Target, Hypoxic response protein 1 from Planctomycetia (possibly a single domain of it): MKKNESVTKIMSANPVSIGQNEPVSAARKLLDEKGIHHLPITDGDQLVGILTSNDFLRVSFGEFGNQDARSLDAILDHTYKLADLMNADPVSIGSHDTVRDAATILANHNFHSVPVVDGARLVGIVTSSDLIQYLLDQY

Starting antibody Fv, with heavy (HC) and light (LC) variable domains: VH: QVQLQQSGPGLVKPSQTLSLTCAISGDSISSDFVFWNWIRQSPSRGLEWLGRILYYETWTNDYALSVKSRITINPDTSKNQFSLQLNSVTPEDTAVYYCARLVITPNKRTLIWGQGTLVTVSS VL: DIQMTQSPSSLSASVGDRVTITCRASQTISDFLAWYQQKPGKAPKLLIYAASRLQSGVPSRFSGSGSGTDFTLTISSLQPEDFATYYCQQYYSGRTFGQGTKVEIK

Predicted structure:
């Protein structure tokens, strides 16, 4: 594995994300339908937070349990904004950081992905699968 | 402000149906996203949440597993009330019964209780 | 149903004492735990939700901690108005209460 290789060589550019003013239910649907575990929340192109499937499990099981999906989505949209549920200080890496930096973050946390930023601008995402594929390519 | 006034008989015979009513003032039973609950408390079983109804476009319910086969909670929109029916009661259903209004916001749980009604199940 | 077990079932304490009450869930409930205070003849009063979040209007001497299965309510300096029965309640799946802890004057 090359120690200095840029994370931009392995990242997915234009990652699935959602604007901070979108409904909470839209974020829930993206997480479910895209099969992703971490959803970057943006203000324009700026990363402002991250939302996970566990954030929805917490609210879906707790106060609002035993609702059908349509009723749950309406309750979530009435009760919460994305800022109420998201992590507003997410772990990220810079666009000039290395594959090793991304691997270190994912190895030291129970994450499946890490957003890549240029300043505050969201430019990509690196998944555990991206790192496994990169390793495979190294032979 | 919002107040909950309970009514119903204080004595019920075994095998009969326990029936209580909770009248609402200062709010509508049909307010969106308001949880209308029944809870009971007895020396032998402690505090037990029995169930709730919720209105958004339609009414939905959620009942505690321990009473699900015997319980019904209904709104009465014309009287601005909601009711508890508990079928086939036994002395173990003797308790103080409370209705309660729950509204949830991101940083607050607003919980308003009725005055409580002692219901004794005895032959 | 998720069983909630409180300990102790009762305790005697003096004004100014630090009081600790524990609550254990039969399975993980994350942080979906509430604490209630109840005085004789009154409905329960919500003190804490989400394991550690203090309800509006509740004095800061009350605090909650824990996650998963083990939870604690602490009263840092017991006041005369705090002699009551305290209940934990999970709302992870259904809603079940602990059996209560009575705090009595010594």
């Amino acid at each position: 594995m090359k120690k200095n290789e840029s994370v931009t060589k392995i990242m997915s550019a234009n990652p699935v994300s959602i604007g901070q003013n979108e409904p909470v239910s839209a974020a829930r649907k993206l997480l479910d339908e895209k099969g992703i575990h971490h959803l970057p929340i943006t203000d324009g192109d700026q990363l402002v937070g991250i939302l996970t499937s566990n954030d929805f499990l917490r609210v879906s099981f707790g106060e609002f349990g035993n609702q059908d999906a349509r009723s749950l989505d309406a309750i979530l949209d009435h009760t919460y904004k994305l800022a109420d549920l998201m992590n507003a200080d997410p772990v990220s890496i810079g666009s000039h950081d290395t594959v090793r930096d991304a691997a270190t973050i994912l190895a030291n946390h129970n994450f499946h992905s890490v957003p890549v930023v240029d300043g505050a601008r969201l430019v990509g995402i690196v998944t555990s699968s991206d790192l496994i594929q990169y390793l495979l390519d190294q032979y | 402000q919002v107040q909950l006034q309970q009514s119903g008989p204080g004595l019920v015979k075994p095998s009969q149906t326990l029936s209580l009513t909770c009248a609402i003032s200062g709010d509508s039973i049909s307010s969106d996203f308001v949880f209308w609950n029944w809870i009971r408390q007895s020396p032998s079983r402690g505090l037990e949440w029995l169930g709730r109804i919720l209105y958004y476009e339609t009414w939905t319910n959620d009942y505690a597993l321990s009473v699900k086969s015997r319980i019904t909670i209904n709104p009465d929109t014309s009287k601005n009330q909601f009711s508890l029916q508990l079928n086939s009661v036994t002395p173990e259903d003797t308790a103080v019964y409370y209705c309660a209004r729950l509204v949830i916001t991101p940083n607050k749980r607003t919980l308003i209780w009725g005055q409580g009604t002692l219901v004794t199940v005895s032959s | 149903d998720i069983q909630m077990t409180q300990s102790p079932s009762s305790l005697s304490a003096s004004v100014g004492d630090r009081v600790t009450i524990t609550c254990r869930a039969s399975q993980t409930i994350s942080d979906f735990l509430a604490w209630y205070q109840q005085k004789p003849g009154k409905a329960p009063k919500l003190l804490i939700y989400a394991a550690s979040r203090l309800q509006s209007g509740v004095p800061s001497r009350f605090s909650g901690s824990g996650s998963g299965t083990d939870f604690t309510l602490t009263i840092s300096s017991l006041q005369p108005e705090d002699f009551a029965t305290y209940y934990c309640q999970q709302y992870y799946s259904g809603r079940t209460f602990g059996q209560g802890t009575k705090v009595e004057i010594k």

The site combines helical stretches of the target, around N54 to S60 and A74 to T79, with a loop that includes F61, G62, E63 and F64. At the start, the HC covers A74, I75 and H78, the LC lies against R58 and F61, and both reach E63. Residues are numbered sequentially along each chain; antibody residues carry HC or LC, and the rest are the target's.

All structures and effects here are computed predictions of the interface, not measurements. Each trial mutates the best design so far, called the parent.

What does HC R109S, in CDR-H3, do to the starting design?

Result: Computed binding goes up. The arginine forms a salt bridge with target E63, whereas the serine rests against F61. E63 still has a partner, because HC R52 takes over the salt bridge, and HC F35 shifts from F64 to E63. A few contacts elsewhere are lost, but the shorter side chain may let the target loop settle more comfortably. This becomes the parent.

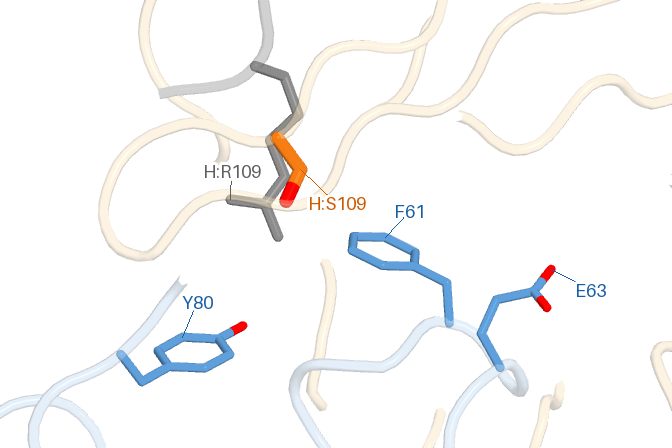
HC R109S near target F61, E63 and Y80, with the old side chain in gray, the new one in orange and target residues in blue. The close-ups each come from a single predicted structure, whose polar contacts are dashed; the description keeps to bonds found in a majority of the models.

How does HC F35H, in CDR-H1, fare?

Result: The modelled interface deteriorates sharply. The phenylalanine lies against target E63, and with histidine the antibody can no longer be placed reliably. A smaller, more polar ring may be a poor substitute here, though there are no trustworthy new contacts to check.

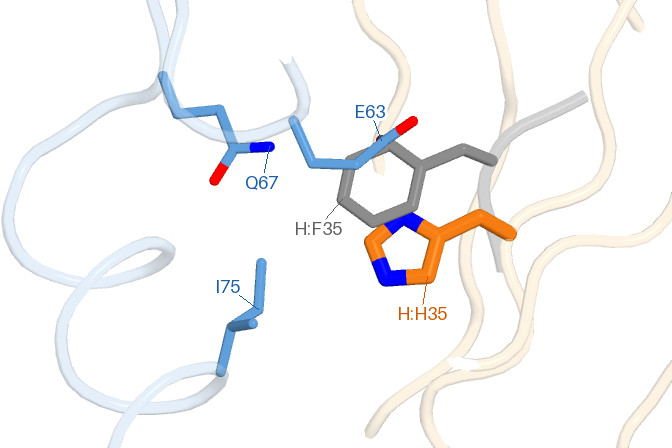
HC F35H with target E63, Q67 and I75.

What about HC F33Y, also in CDR-H1?

Result: It is predicted to weaken binding greatly. Tyrosine touches target A74, I75 and H78 just as phenylalanine does, so the contacts don't explain the drop. The added hydroxyl may be costly to bury against this largely nonpolar patch.

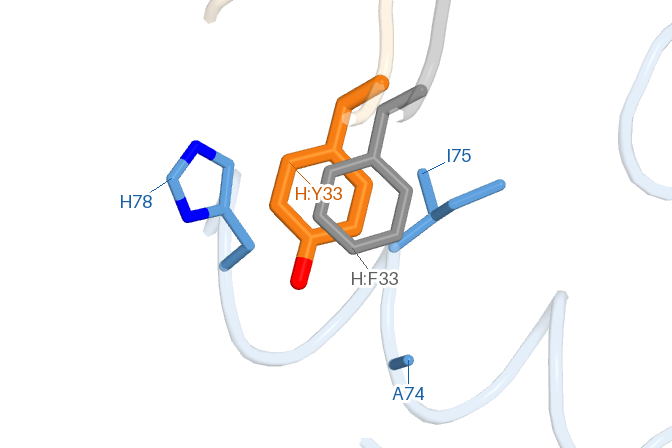
HC F33Y with target A74, I75 and H78.

What happens when HC F35M is paired with LC D31Q, in CDR-L1?

Result: Computed binding goes down steeply. The pair replaces the ring beside target E63 with a flexible chain and neutralizes the aspartate that forms a salt bridge with target R58. No dependable binding mode emerges, and either mutation could be responsible.

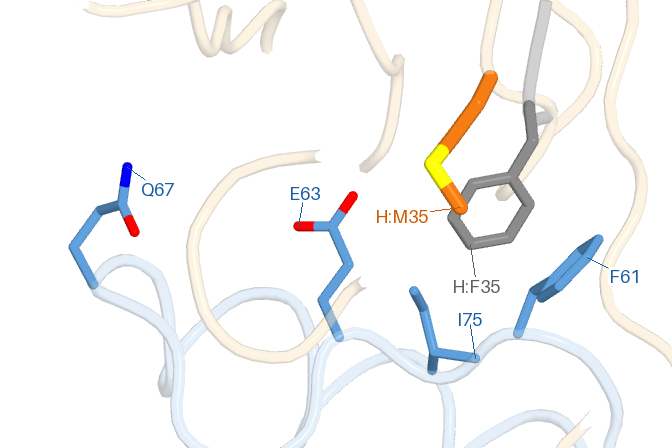
HC F35M with target F61, E63, Q67 and I75.

How does the interface respond to HC F33I?

Result: The modelled interaction gets much weaker. Isoleucine keeps target I75 and H78 but loses A74. HC L54 gains a contact with I75, while HC I104 loses F64 and LC Y91 loses G62. Being hydrophobic seems insufficient: a branched chain probably cannot cover this helix as a flat ring does.

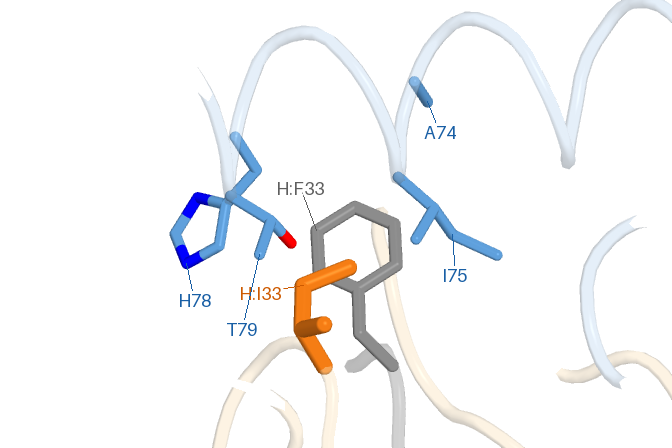
HC F33I with target A74, I75, H78 and T79.

What comes of HC F35K together with LC S30V, in CDR-L1?

Result: The pair is predicted to be strongly deleterious. Lysine might look like a match for target E63, which HC F35 touches, and the LC serine only grazes N54. Yet the prediction finds no convincing placement. The blame cannot be divided, although the result echoes the other replacements of HC F35.

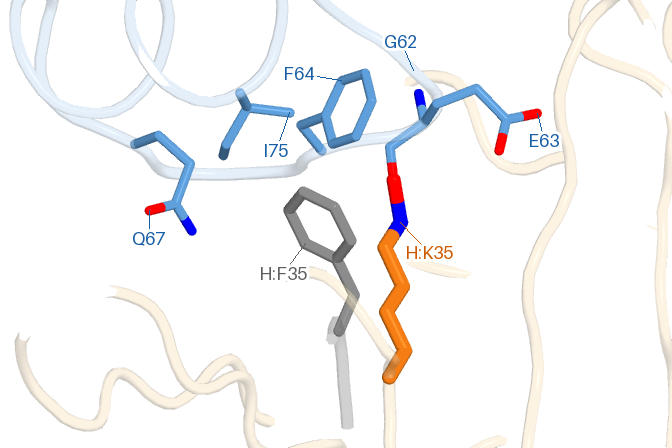
HC F35K with target G62, E63, F64, Q67 and I75.

What is the effect of HC F33E?

Result: Computed binding falls a long way, and the antibody's position becomes uncertain. Glutamate puts a charge where a ring covers target A74, I75 and H78, and shedding water there is probably expensive. Like tyrosine and isoleucine, it leaves the parent in place.

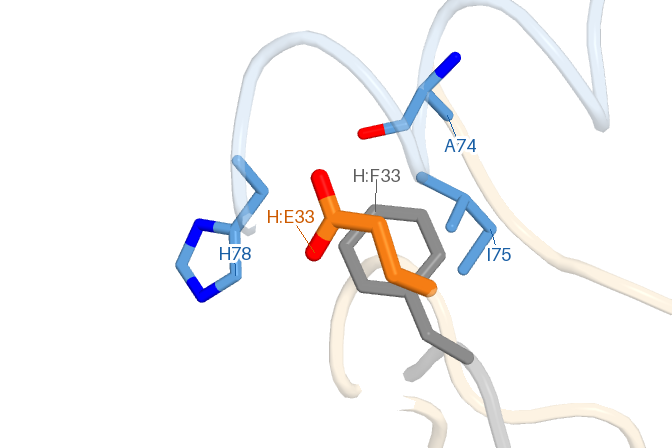
HC F33E with target A74, I75 and H78.

What does LC S30N bring?

Result: It is predicted to strengthen binding. Where serine only brushes target N54, asparagine makes a hydrogen bond to it. The amide reaches farther and can both donate and accept hydrogen bonds, which likely suits another asparagine. The mutation is carried forward.

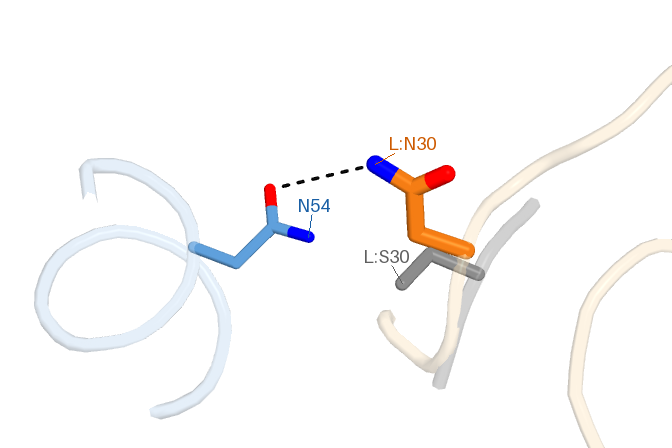
LC S30N with target N54.

How do HC F33Y/F35H behave in combination?

Result: The modelled interface deteriorates badly, with no reliable arrangement of the complex. Both rings become more polar, one facing target A74, I75 and H78 and the other facing E63. Each mutation was predicted to be deleterious alone, and there is no sign that they compensate for each other.

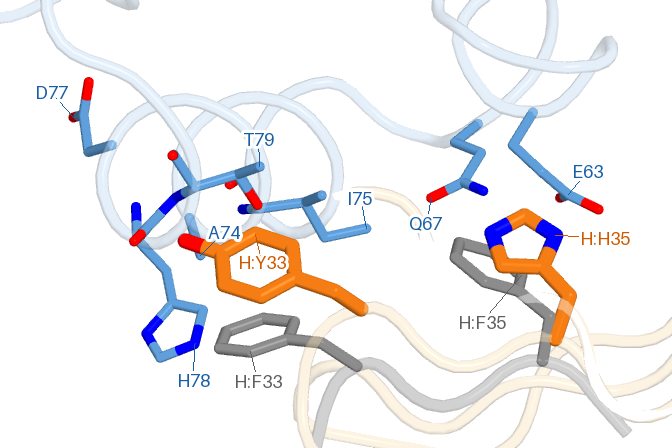
HC F33Y/F35H laid onto the parent's pose, with target E63, A74, I75 and H78.

What follows from LC D31Y?

Result: The modelled interaction gets far weaker. The aspartate sits against target R58 and pairs with its charge, while the tyrosine variant has no well-defined placement. A ring can stack on arginine, but the inference here is that the salt bridge, or the aspartate's small size, matters more.

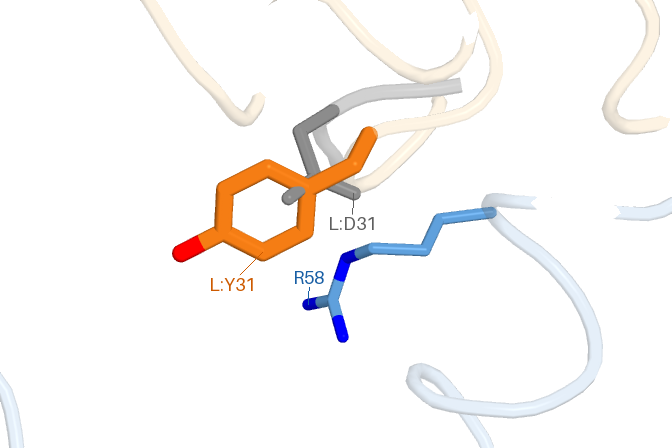
LC D31Y laid onto the parent's pose, with target R58.

What about LC N30S/R95S, spanning CDR-L1 and CDR-L3?

Result: Computed binding goes down sharply, and the binding mode is lost in uncertainty. In the parent, LC N30 hydrogen-bonds to target N54, while LC R95 bonds to the backbone of F61 and G62 and forms a salt bridge with E63. Since N30S merely restores the serine of the previous parent, R95S is the only difference from that design. This points to the arginine, whose reach and charge serine cannot match.

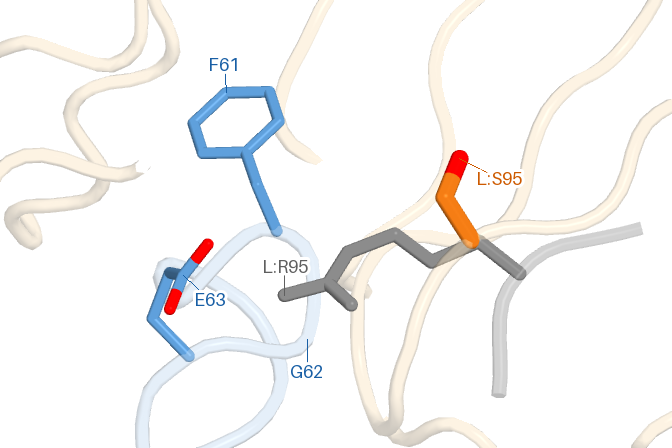
LC R95S laid onto the parent's pose, with target F61, G62 and E63.

What do HC W59F/K108G, in CDR-H2 and CDR-H3, change?

Result: The modelled interface improves. Neither original residue touches the target consistently; afterwards HC F59 still doesn't, and HC G108 only skims F61. HC F35 gains target I75, while HC L102 loses F61 and HC P106 loses Y80 and D84. These contacts offer no clear explanation. The effect may come indirectly through loop shape, and neither mutation can be credited alone. Both enter the parent.

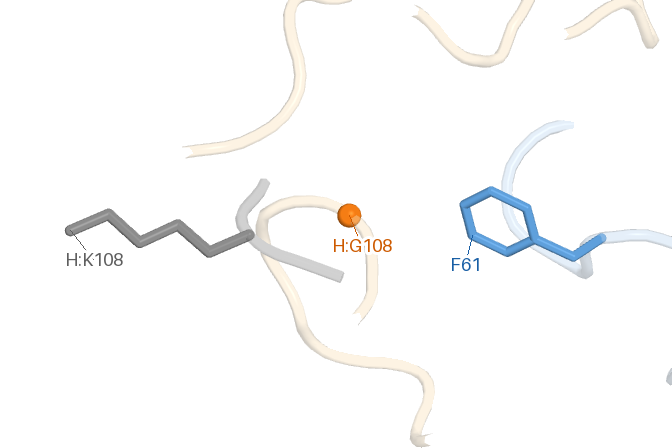
HC K108G with target F61.

How does HC S109F play out?

Result: It is predicted to weaken binding. Phenylalanine keeps the serine's contact with target F61 and adds V59, and HC L102 regains F61. However, HC I104 trades E63 and F64 for Y80, and LC Y49 loses F61. Serine has now outperformed both arginine and phenylalanine, which suggests that bulk here disturbs the neighbors. The serine stays.

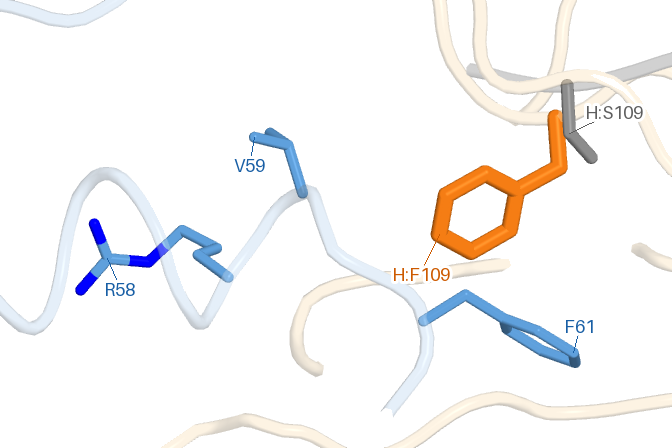
HC S109F with target R58, V59 and F61.

What happens with HC I104Y, in CDR-H3, plus LC F32I, in CDR-L1?

Result: The modelled interaction gets stronger. The tyrosine retains the isoleucine's contacts with target S60, F61, E63 and F64 and adds a hydrogen bond to the S60 backbone. LC I32 keeps L57 and R58 but lets go of N54, which now touches LC N30 more closely and hydrogen-bonds to LC D31. LC Y92 gains L57, though contacts with T79 and G62 disappear. The new polar bonds plausibly help, but the mutations are not tested separately. Both are kept.

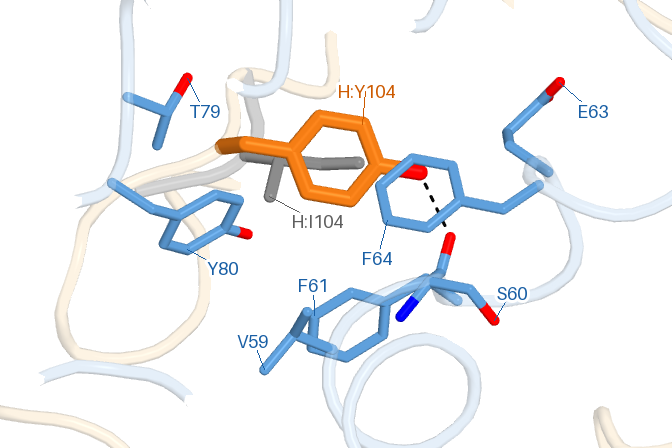
HC I104Y with target S60, F61, E63 and F64.

What is the outcome of HC F33I with LC N30S on this parent?

Result: Computed binding goes down. This time isoleucine holds target A74 and I75 but misses H78, again covering less than the ring. The serine still hydrogen-bonds to N54, but it no longer nestles against it, and the bond from LC D31 to N54 vanishes. New contacts from HC Y104 to I75 and LC R53 to R58 apparently don't compensate. Either mutation may contribute, and neither is kept.

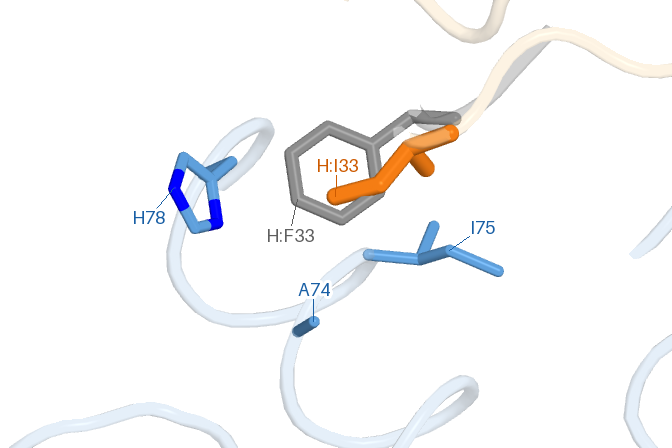
HC F33I with target A74, I75 and H78.

What does LC Y91D, in CDR-L3, do?

Result: The mutation is predicted to be highly deleterious. Tyrosine lies against target R58 and F61 and hydrogen-bonds to the R58 backbone. Aspartate makes only a backbone-to-backbone bond with G62, and the antibody shifts. HC P106 and LC N30 pick up contacts, but HC F35 and HC R52 lose their close fit with E63, and HC Y104 loses its bond to S60. The ring probably helps set the position of both chains.

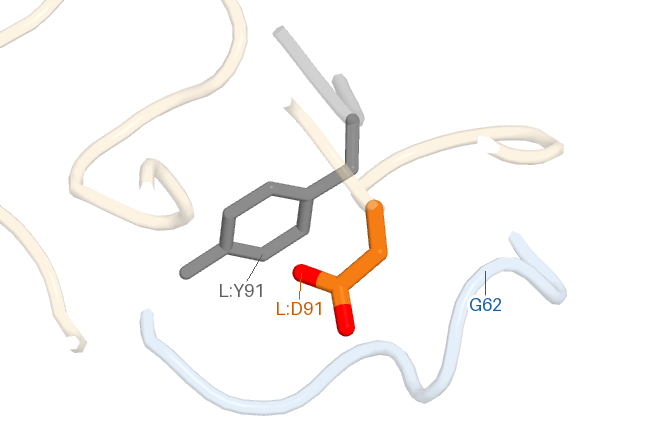
LC Y91D, with the parent laid onto the new pose, beside target G62.

The best design carries HC W59F/I104Y/K108G/R109S and LC S30N/F32I. Its modelled interface is confident, and its predicted binding is far stronger than at the start.

Final sequence: VH: QVQLQQSGPGLVKPSQTLSLTCAISGDSISSDFVFWNWIRQSPSRGLEWLGRILYYETFTNDYALSVKSRITINPDTSKNQFSLQLNSVTPEDTAVYYCARLVYTPNGSTLIWGQGTLVTVSS VL: DIQMTQSPSSLSASVGDRVTITCRASQTINDILAWYQQKPGKAPKLLIYAASRLQSGVPSRFSGSGSGTDFTLTISSLQPEDFATYYCQQYYSGRTFGQGTKVEIK

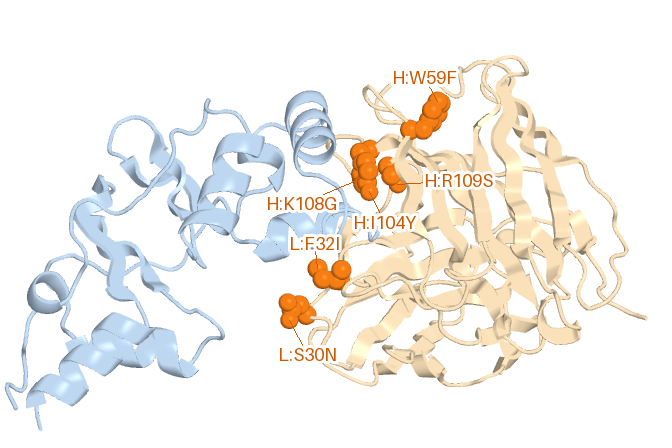
The final complex, with the target in pale blue, the antibody in pale orange and side chains that differ from the start as orange spheres.

For this target, the predictions favor aromatic rings at the core. HC F33 covers target A74, I75 and H78, HC F35 meets E63 and I75, and LC Y91 spans R58 and F61. Tyrosine at HC 104 fits the stretch from S60 to F64, though it was only tested alongside LC I32.

Around those rings, the predictions favor matched polar partners: arginines at HC 52 and LC 95 for target E63, aspartate at LC 31 for R58, and asparagine at LC 30 for N54. Next to F61, a small serine does best at HC 109. They argue against bulk at that position, against polar, charged or branched replacements for the two CDR-H1 phenylalanines, against swapping LC Y91 for a short acid, and against removing the charge at LC 31 or LC 95.